# Substitutions in a nanobody directed at a DUF971 domain

The target is a DUF971 domain-containing protein from Ignavibacteriota, possibly one domain of a longer chain. The binder, a 124-residue nanobody, meets it at two strand segments and their neighbouring loops.

Target sequence: MNISPVKINIKDSRYLCINWDDGSESMLQLANLRKSCPCASCVAEKLNKPATYIPLLASAQLTIKDIKMVGNYAIQLVWQDEHDTGIYTFDKLKEGEY

Starting nanobody: EVQLVESGGGLVRAGGSLRLSCAASLRSSDIRIISMGWFRQDPGKEREFVAAIDGRGSSTSYPDSVKGRFTISKDNARNAVYLQMNNLKPEDTAVYYCAVIVLYDSSREYYFYWGQGTQVTVSS

Predicted starting complex, target first:
Amino acid sequence: MNISPVKINIKDSRYLCINWDDGSESMLQLANLRKSCPCASCVAEKLNKPATYIPLLASAQLTIKDIKMVGNYAIQLVWQDEHDTGIYTFDKLKEGEY
Amino acid sequence: EVQLVESGGGLVRAGGSLRLSCAASLRSSDIRIISMGWFRQDPGKEREFVAAIDGRGSSTSYPDSVKGRFTISKDNARNAVYLQMNNLKPEDTAVYYCAVIVLYDSSREYYFYWGQGTQVTVSS
Repeated sequence: MNISPVKINIKDSRYLCINWDDGSESMLQLANLRKSCPCASCVAEKLNKPATYIPLLASAQLTIKDIKMVGNYAIQLVWQDEHDTGIYTFDKLKEGEY
Repeated sequence: EVQLVESGGGLVRAGGSLRLSCAASLRSSDIRIISMGWFRQDPGKEREFVAAIDGRGSSTSYPDSVKGRFTISKDNARNAVYLQMNNLKPEDTAVYYCAVIVLYDSSREYYFYWGQGTQVTVSS
């Protein structure tokens, strides 16, 4: 899938909204993006917990501080708690895999 | 709100050099440049990242395919970015697109803008 965002914004302090260059839109819950962070430390932490575990996340862990482009294929989300190691690919964002 | 003007493409023999230029015109003081860069695309192929520089001009990024041959630089006063392409190879032939990511500070909206592209052709 070869797709690029045109616009990214935060809606209602709860959703990451992406307008894609094919005219489609994605609306992804920030809580889900944070819980599904693909960075190595978040993945390792998740593997050490039961499948039914539901983390309690503070407001700063759910608030975006900045968004950075990674090559032509991904964005990096920087959260208010300074967590910034998650690289979210456009393909997975478009397909809703987070 | 943002306009990109590209120049510098053309035809060059293998081993030669070209310098691409891209200037961003910002129509509002609410707009901050987060990153500028270059991408390229041949017909029927996926768009390829070529180079990026952050808005402050302090950090650059390149894929291995161009590292050591291409250099991105930025003129902060003009909001312009340049791509110096040395030791060009036929596989560098593509349409080169300038790209910019901006942030509208008051709305916290990120926008991605692309230029119209400039053709670079490297003959063997």

Numbering runs sequentially along each chain, without an antibody scheme. All structures and binding effects described here are computed, and none has been measured.

At the start, the binder's CDR3 pairs backbone to backbone with target V6 and I8 and reaches across to the K65–M69 segment. Framework residues F39 and F49 lie against the target loop containing G71 and N72. Each variant is built on, and compared with, the best design so far, called the baseline.

## I101Y/Y110R

In CDR3, I101 rests on target M69. Y110 pairs with the backbone of target I8, lies against I67, and hydrogen-bonds to D66 and the I67 backbone. The binder bearing I101Y/Y110R is predicted to engage the target far less tightly than the baseline does. No reliable pose emerges, and the effects of the two substitutions cannot be separated.

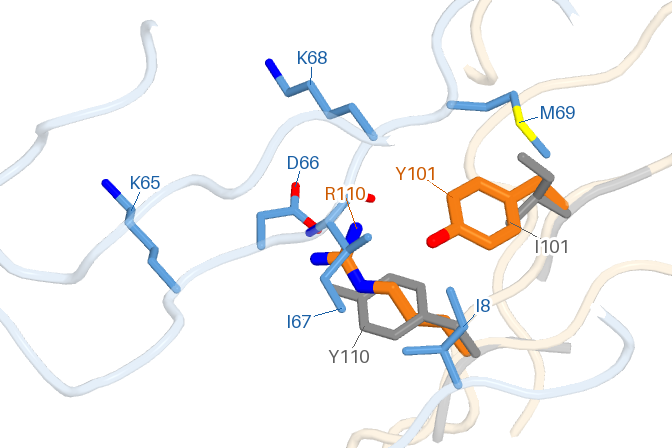
I101Y/Y110R laid onto the earlier pose, with old side chains gray, new ones orange, and target I8 and K65–M69 blue. Only one of the repeated predictions is pictured each time, with dashes for its possible hydrogen bonds; only those that persist from model to model count as bonds in the text.

## Y110W

This variant changes only Y110, the tyrosine lying between target I8, D66 and I67. If Y110W is introduced, binding is expected to improve, and the variant becomes the baseline. Tryptophan keeps the backbone pairing and contacts both I8 and I67, while binder R108 gains a hydrogen bond to the target I64 backbone. The larger ring probably covers the isoleucines well enough to outweigh the lost tyrosine hydrogen bonds.

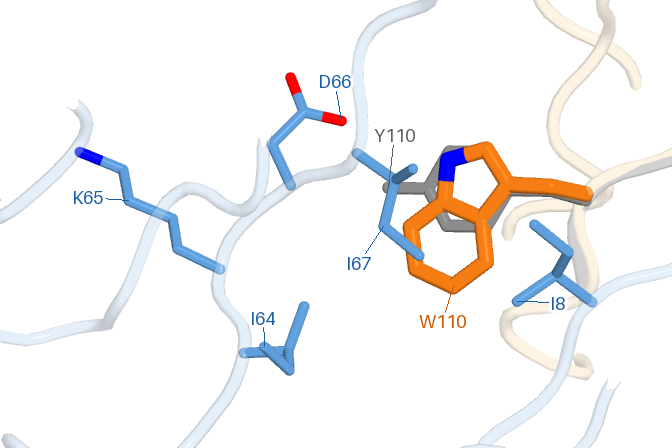
Y110W beside target I8 and I64–I67.

## W110V

Valine replaces the ring that now spans target I8 and I67. W110V, when placed in the baseline, shifts predicted binding very unfavorably. The complex has no dependable pose, plausibly because valine, though hydrophobic, is too short to bridge the strands.

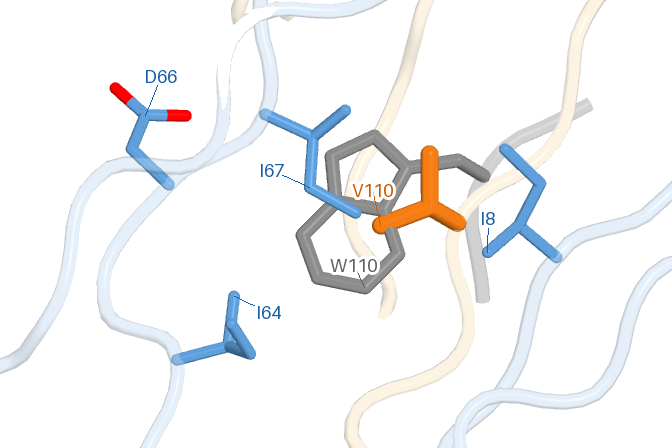
W110V with target I8, I64, D66 and I67.

## W110I/F112L

W110 covers target I8 and I67, while F112, also in CDR3, lies against P5, V6, I8 and M69 and pairs with the V6 backbone. With W110I/F112L, the binder is predicted to hold the target much less tightly than the baseline does. No convincing pose is found. Losing both aromatic rings probably leaves too little surface covered, though each one's share is unknown.

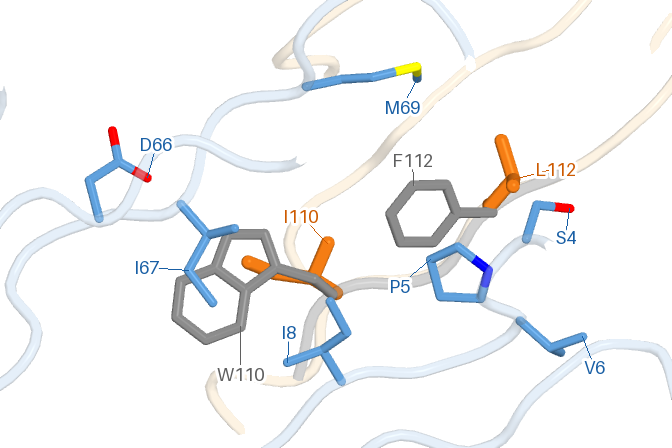
W110I/F112L laid onto the earlier pose, near target P5, V6, I8, I67 and M69.

## F112V

Here only F112 changes, at its site among target P5, V6, I8 and M69. If F112V is introduced, modelled binding weakens sharply, and the binder cannot be placed with confidence. Valine could still offer backbone hydrogen bonds, so the missing ring is the likely cause.

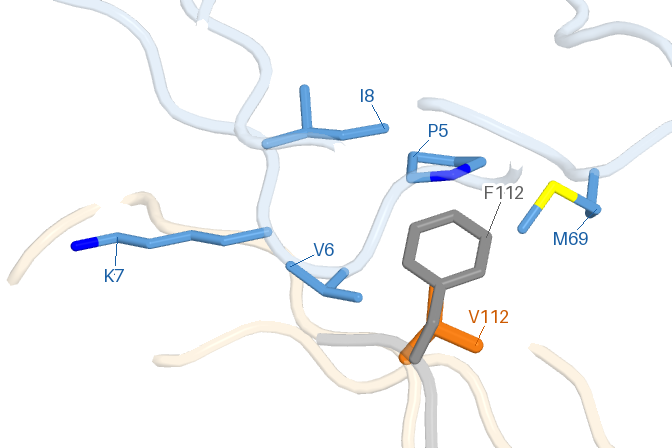
F112V among target P5–I8 and M69.

## W110F

Phenylalanine puts a smaller aromatic ring where W110 meets target I8 and I67. W110F moves predicted binding far in the unfavorable direction, with no trustworthy pose. Aromaticity alone appears insufficient. Phenylalanine lacks both tryptophan's breadth and the hydrogen-bond donor that tryptophan and tyrosine share, and either could matter.

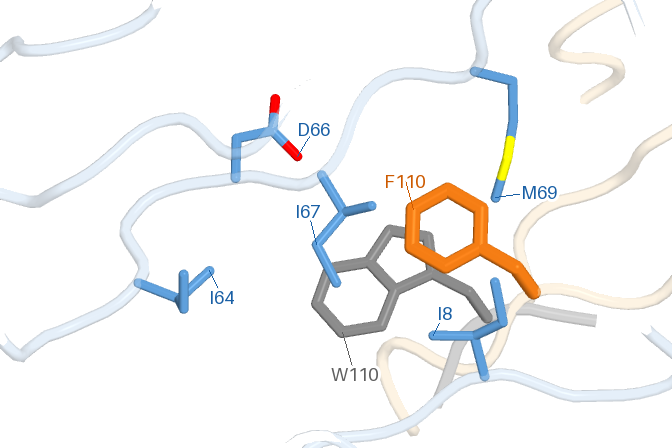
W110F with target I8, I64, D66, I67 and M69.

## S35M

S35, in CDR1, has no persistent contact with the target. The binder bearing S35M is predicted to engage more tightly than the baseline does, and replaces it. Methionine reaches target K68 and M69, and binder I34 now touches D66. The long, flexible side chain probably adds nonpolar contact that serine is too short to make.

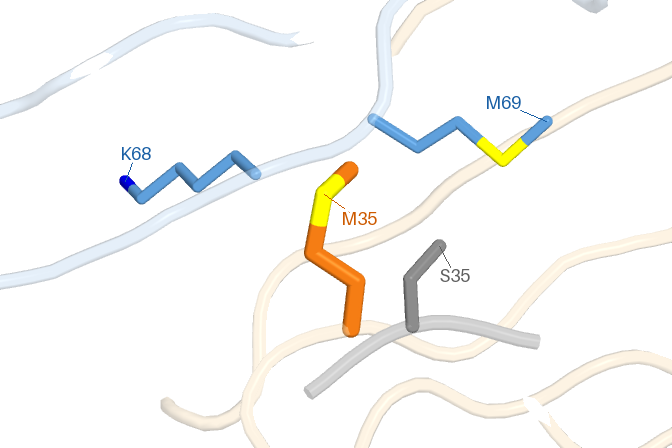
S35M beside target K68 and M69.

## I34L/D54P

I34, in CDR1, leans on target D66, and D54, in CDR2, only grazes K68. If I34L/D54P is introduced, binding is expected to weaken greatly. Leucine merely brushes D66 and I67, proline makes no lasting contact, and binder F39 loses M69. New contacts from binder E109 to N9 and Y111 to K7 do not compensate. Proline may distort CDR2, and it removes a negative charge near K68, but neither substitution is tested alone.

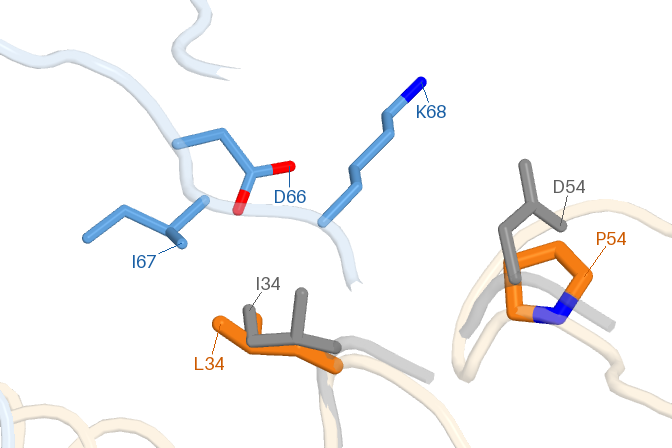
I34L/D54P near target D66, I67 and K68.

## I34S/R56E

I34 presents a nonpolar side chain to the acidic target D66, while R56, in CDR2, has no consistent partner. I34S/R56E shifts predicted binding favorably, and both substitutions are carried forward. Serine hydrogen-bonds to D66 and the I67 backbone, binder D54 forms a salt bridge with K68, and binder E109 touches N9. A small hydroxyl seems well matched to this polar strand edge. E56 makes no regular contact, so its contribution is uncertain.

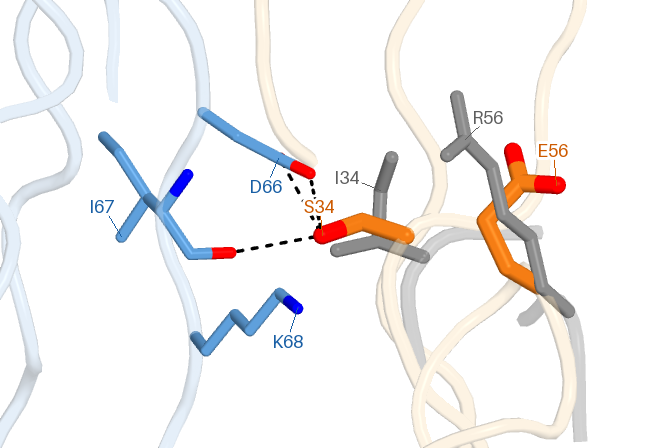
I34S/R56E near target D66, I67 and K68.

## S34I

This variant restores isoleucine in place of the serine bonded to target D66 and I67, keeping E56. The resulting binder is predicted to engage less tightly than the baseline does. Isoleucine touches D66 without hydrogen bonding, and target K68 loses both its salt bridge with D54 and its contact with I101. Serine therefore helps in its own right, perhaps partly by letting nearby residues approach K68.

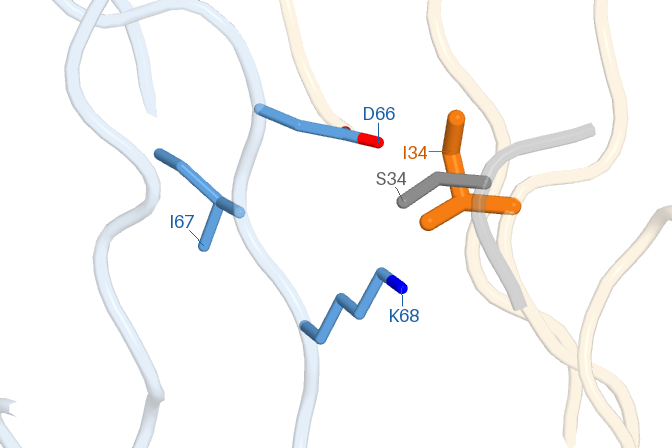
S34I against target D66, I67 and K68.

## W110R

In the current baseline, W110 contacts target I8, I10, I64, D66 and I67, with hydrogen bonds to D66 and the I8 backbone. If W110R is introduced, predicted binding falls steeply, and no credible pose remains. Arginine could in principle pair with D66, but a flexible, charged side chain is probably a poor cover for so many isoleucines.

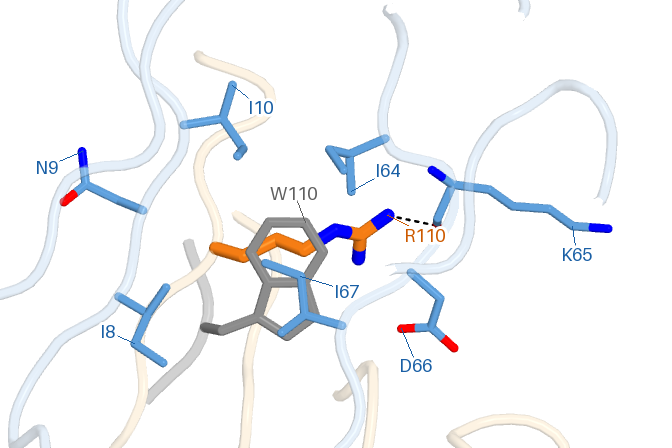
W110R among target I8–I10 and I64–I67.

## M35Y/Y111L

M35 lies on target K68 and M69, and Y111, in CDR3, on K7. M35Y/Y111L leaves predicted binding about where it was, and the baseline is retained. Both new residues keep the same partners. Binder W114 gains contact with M69, while S34 loses its bond to the I67 backbone. Both positions may accept other bulky side chains, although opposing effects could also cancel.

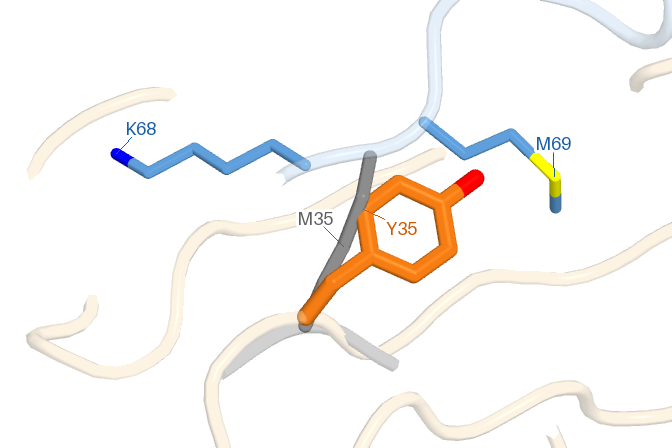
M35Y beside target K68 and M69.

## S34R

Arginine replaces the serine that hydrogen-bonds to target D66 and the I67 backbone. The binder bearing S34R is expected to engage less tightly than the baseline does. A salt bridge with D66 forms, but the bond to I67 disappears, as do the contacts of D54 and I101 with K68. As with isoleucine, a larger residue seems to disturb its neighbours, and complementary charge does not repay that cost.

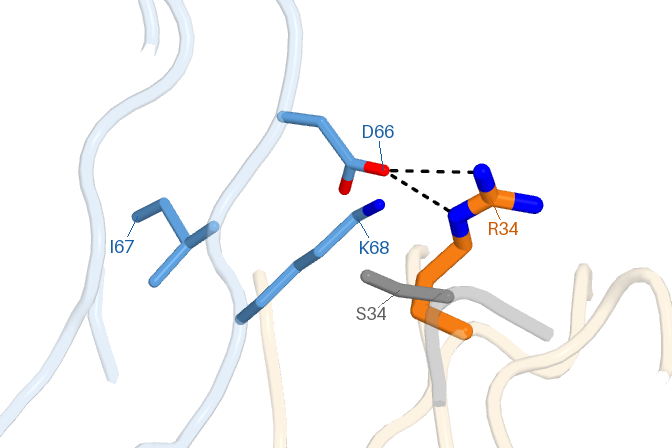
S34R near target D66, I67 and K68.

## S34I/Y111S

S34 bonds to target D66 and I67, and Y111 rests against K7. If S34I/Y111S is introduced, modelled binding weakens severely, leaving no reliable pose. S34I alone is less damaging, which implicates Y111S, at least in this combination. Serine is probably too small to cover the lysine's aliphatic stem as tyrosine and leucine can.

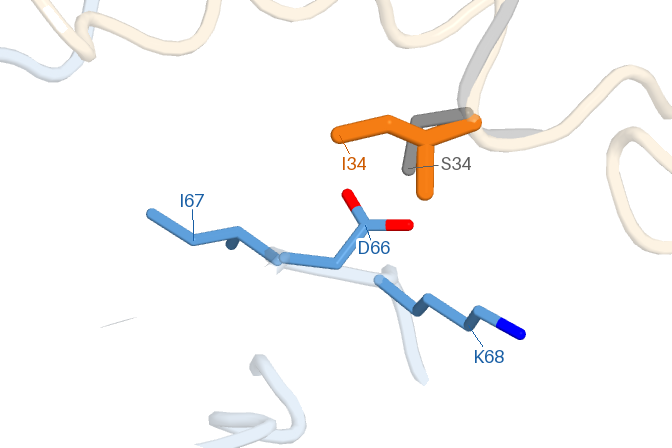
S34I from the S34I/Y111S variant, laid onto the earlier pose near target D66, I67 and K68.

## R108W

R108, in CDR3, hydrogen-bonds to the backbone of target I64 and K65. R108W, when placed in the baseline, shifts predicted binding unfavorably. Tryptophan only skims I8, N9, I10, I64 and K65. The site appears to suit a long donor that reaches backbone carbonyls better than a rigid ring.

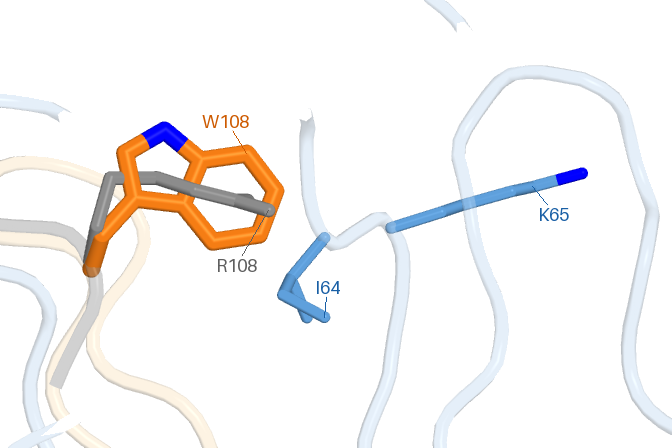
R108W beside target I64 and K65.

## F112I

Isoleucine replaces the ring that sits among target P5, V6, I8 and M69. The binder bearing F112I is predicted to engage far less tightly than the baseline does. It retains the V6 backbone pairing and the contacts with P5 and M69, but no longer reaches I8. Together with F112V, this suggests that branched aliphatic side chains cannot fill the space that phenylalanine occupies.

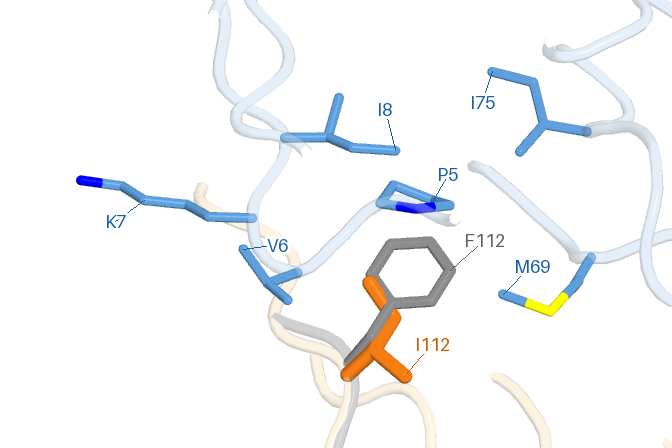
F112I among target P5–I8, M69 and I75.

## The resulting design

The best design overall carries I34S/S35M/R56E/Y110W. It is predicted to bind far better than the starting nanobody, with moderate confidence in the modelled interface.

Final nanobody: EVQLVESGGGLVRAGGSLRLSCAASLRSSDIRISMMGWFRQDPGKEREFVAAIDGEGSSTSYPDSVKGRFTISKDNARNAVYLQMNNLKPEDTAVYYCAVIVLYDSSREWYFYWGQGTQVTVSS

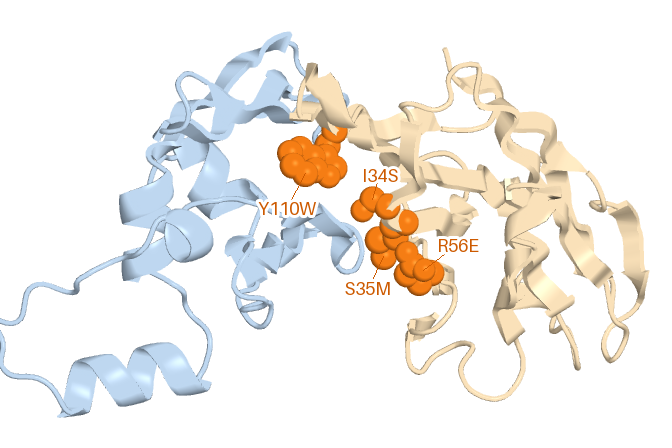
The final complex, with the target pale blue, the binder pale orange, and side chains that differ from the start shown as orange spheres.

## What the target asks of a binder

The predictions favor a CDR3 that pairs with the backbone of target V6 and I8 and carries large aromatic residues at binder positions 110 and 112. Tryptophan is preferred at 110, where it covers the target's isoleucines beside D66, and phenylalanine at 112, between P5, I8 and M69. Between them, position 111 appears to need enough bulk to lie along target K7.

Along the other target strand, the models favor a small hydrogen-bonding serine at binder position 34, facing D66 and I67, and a bulky residue such as methionine at 35, over K68 and M69. They also support keeping binder R108 for the I64–K65 backbone and, more tentatively, D54 opposite K68.

The predictions argue against aliphatic replacements at 110 or 112, phenylalanine or arginine at 110, larger side chains at 34, and tryptophan at 108. Near target D66, fit appears to matter more than opposite charge.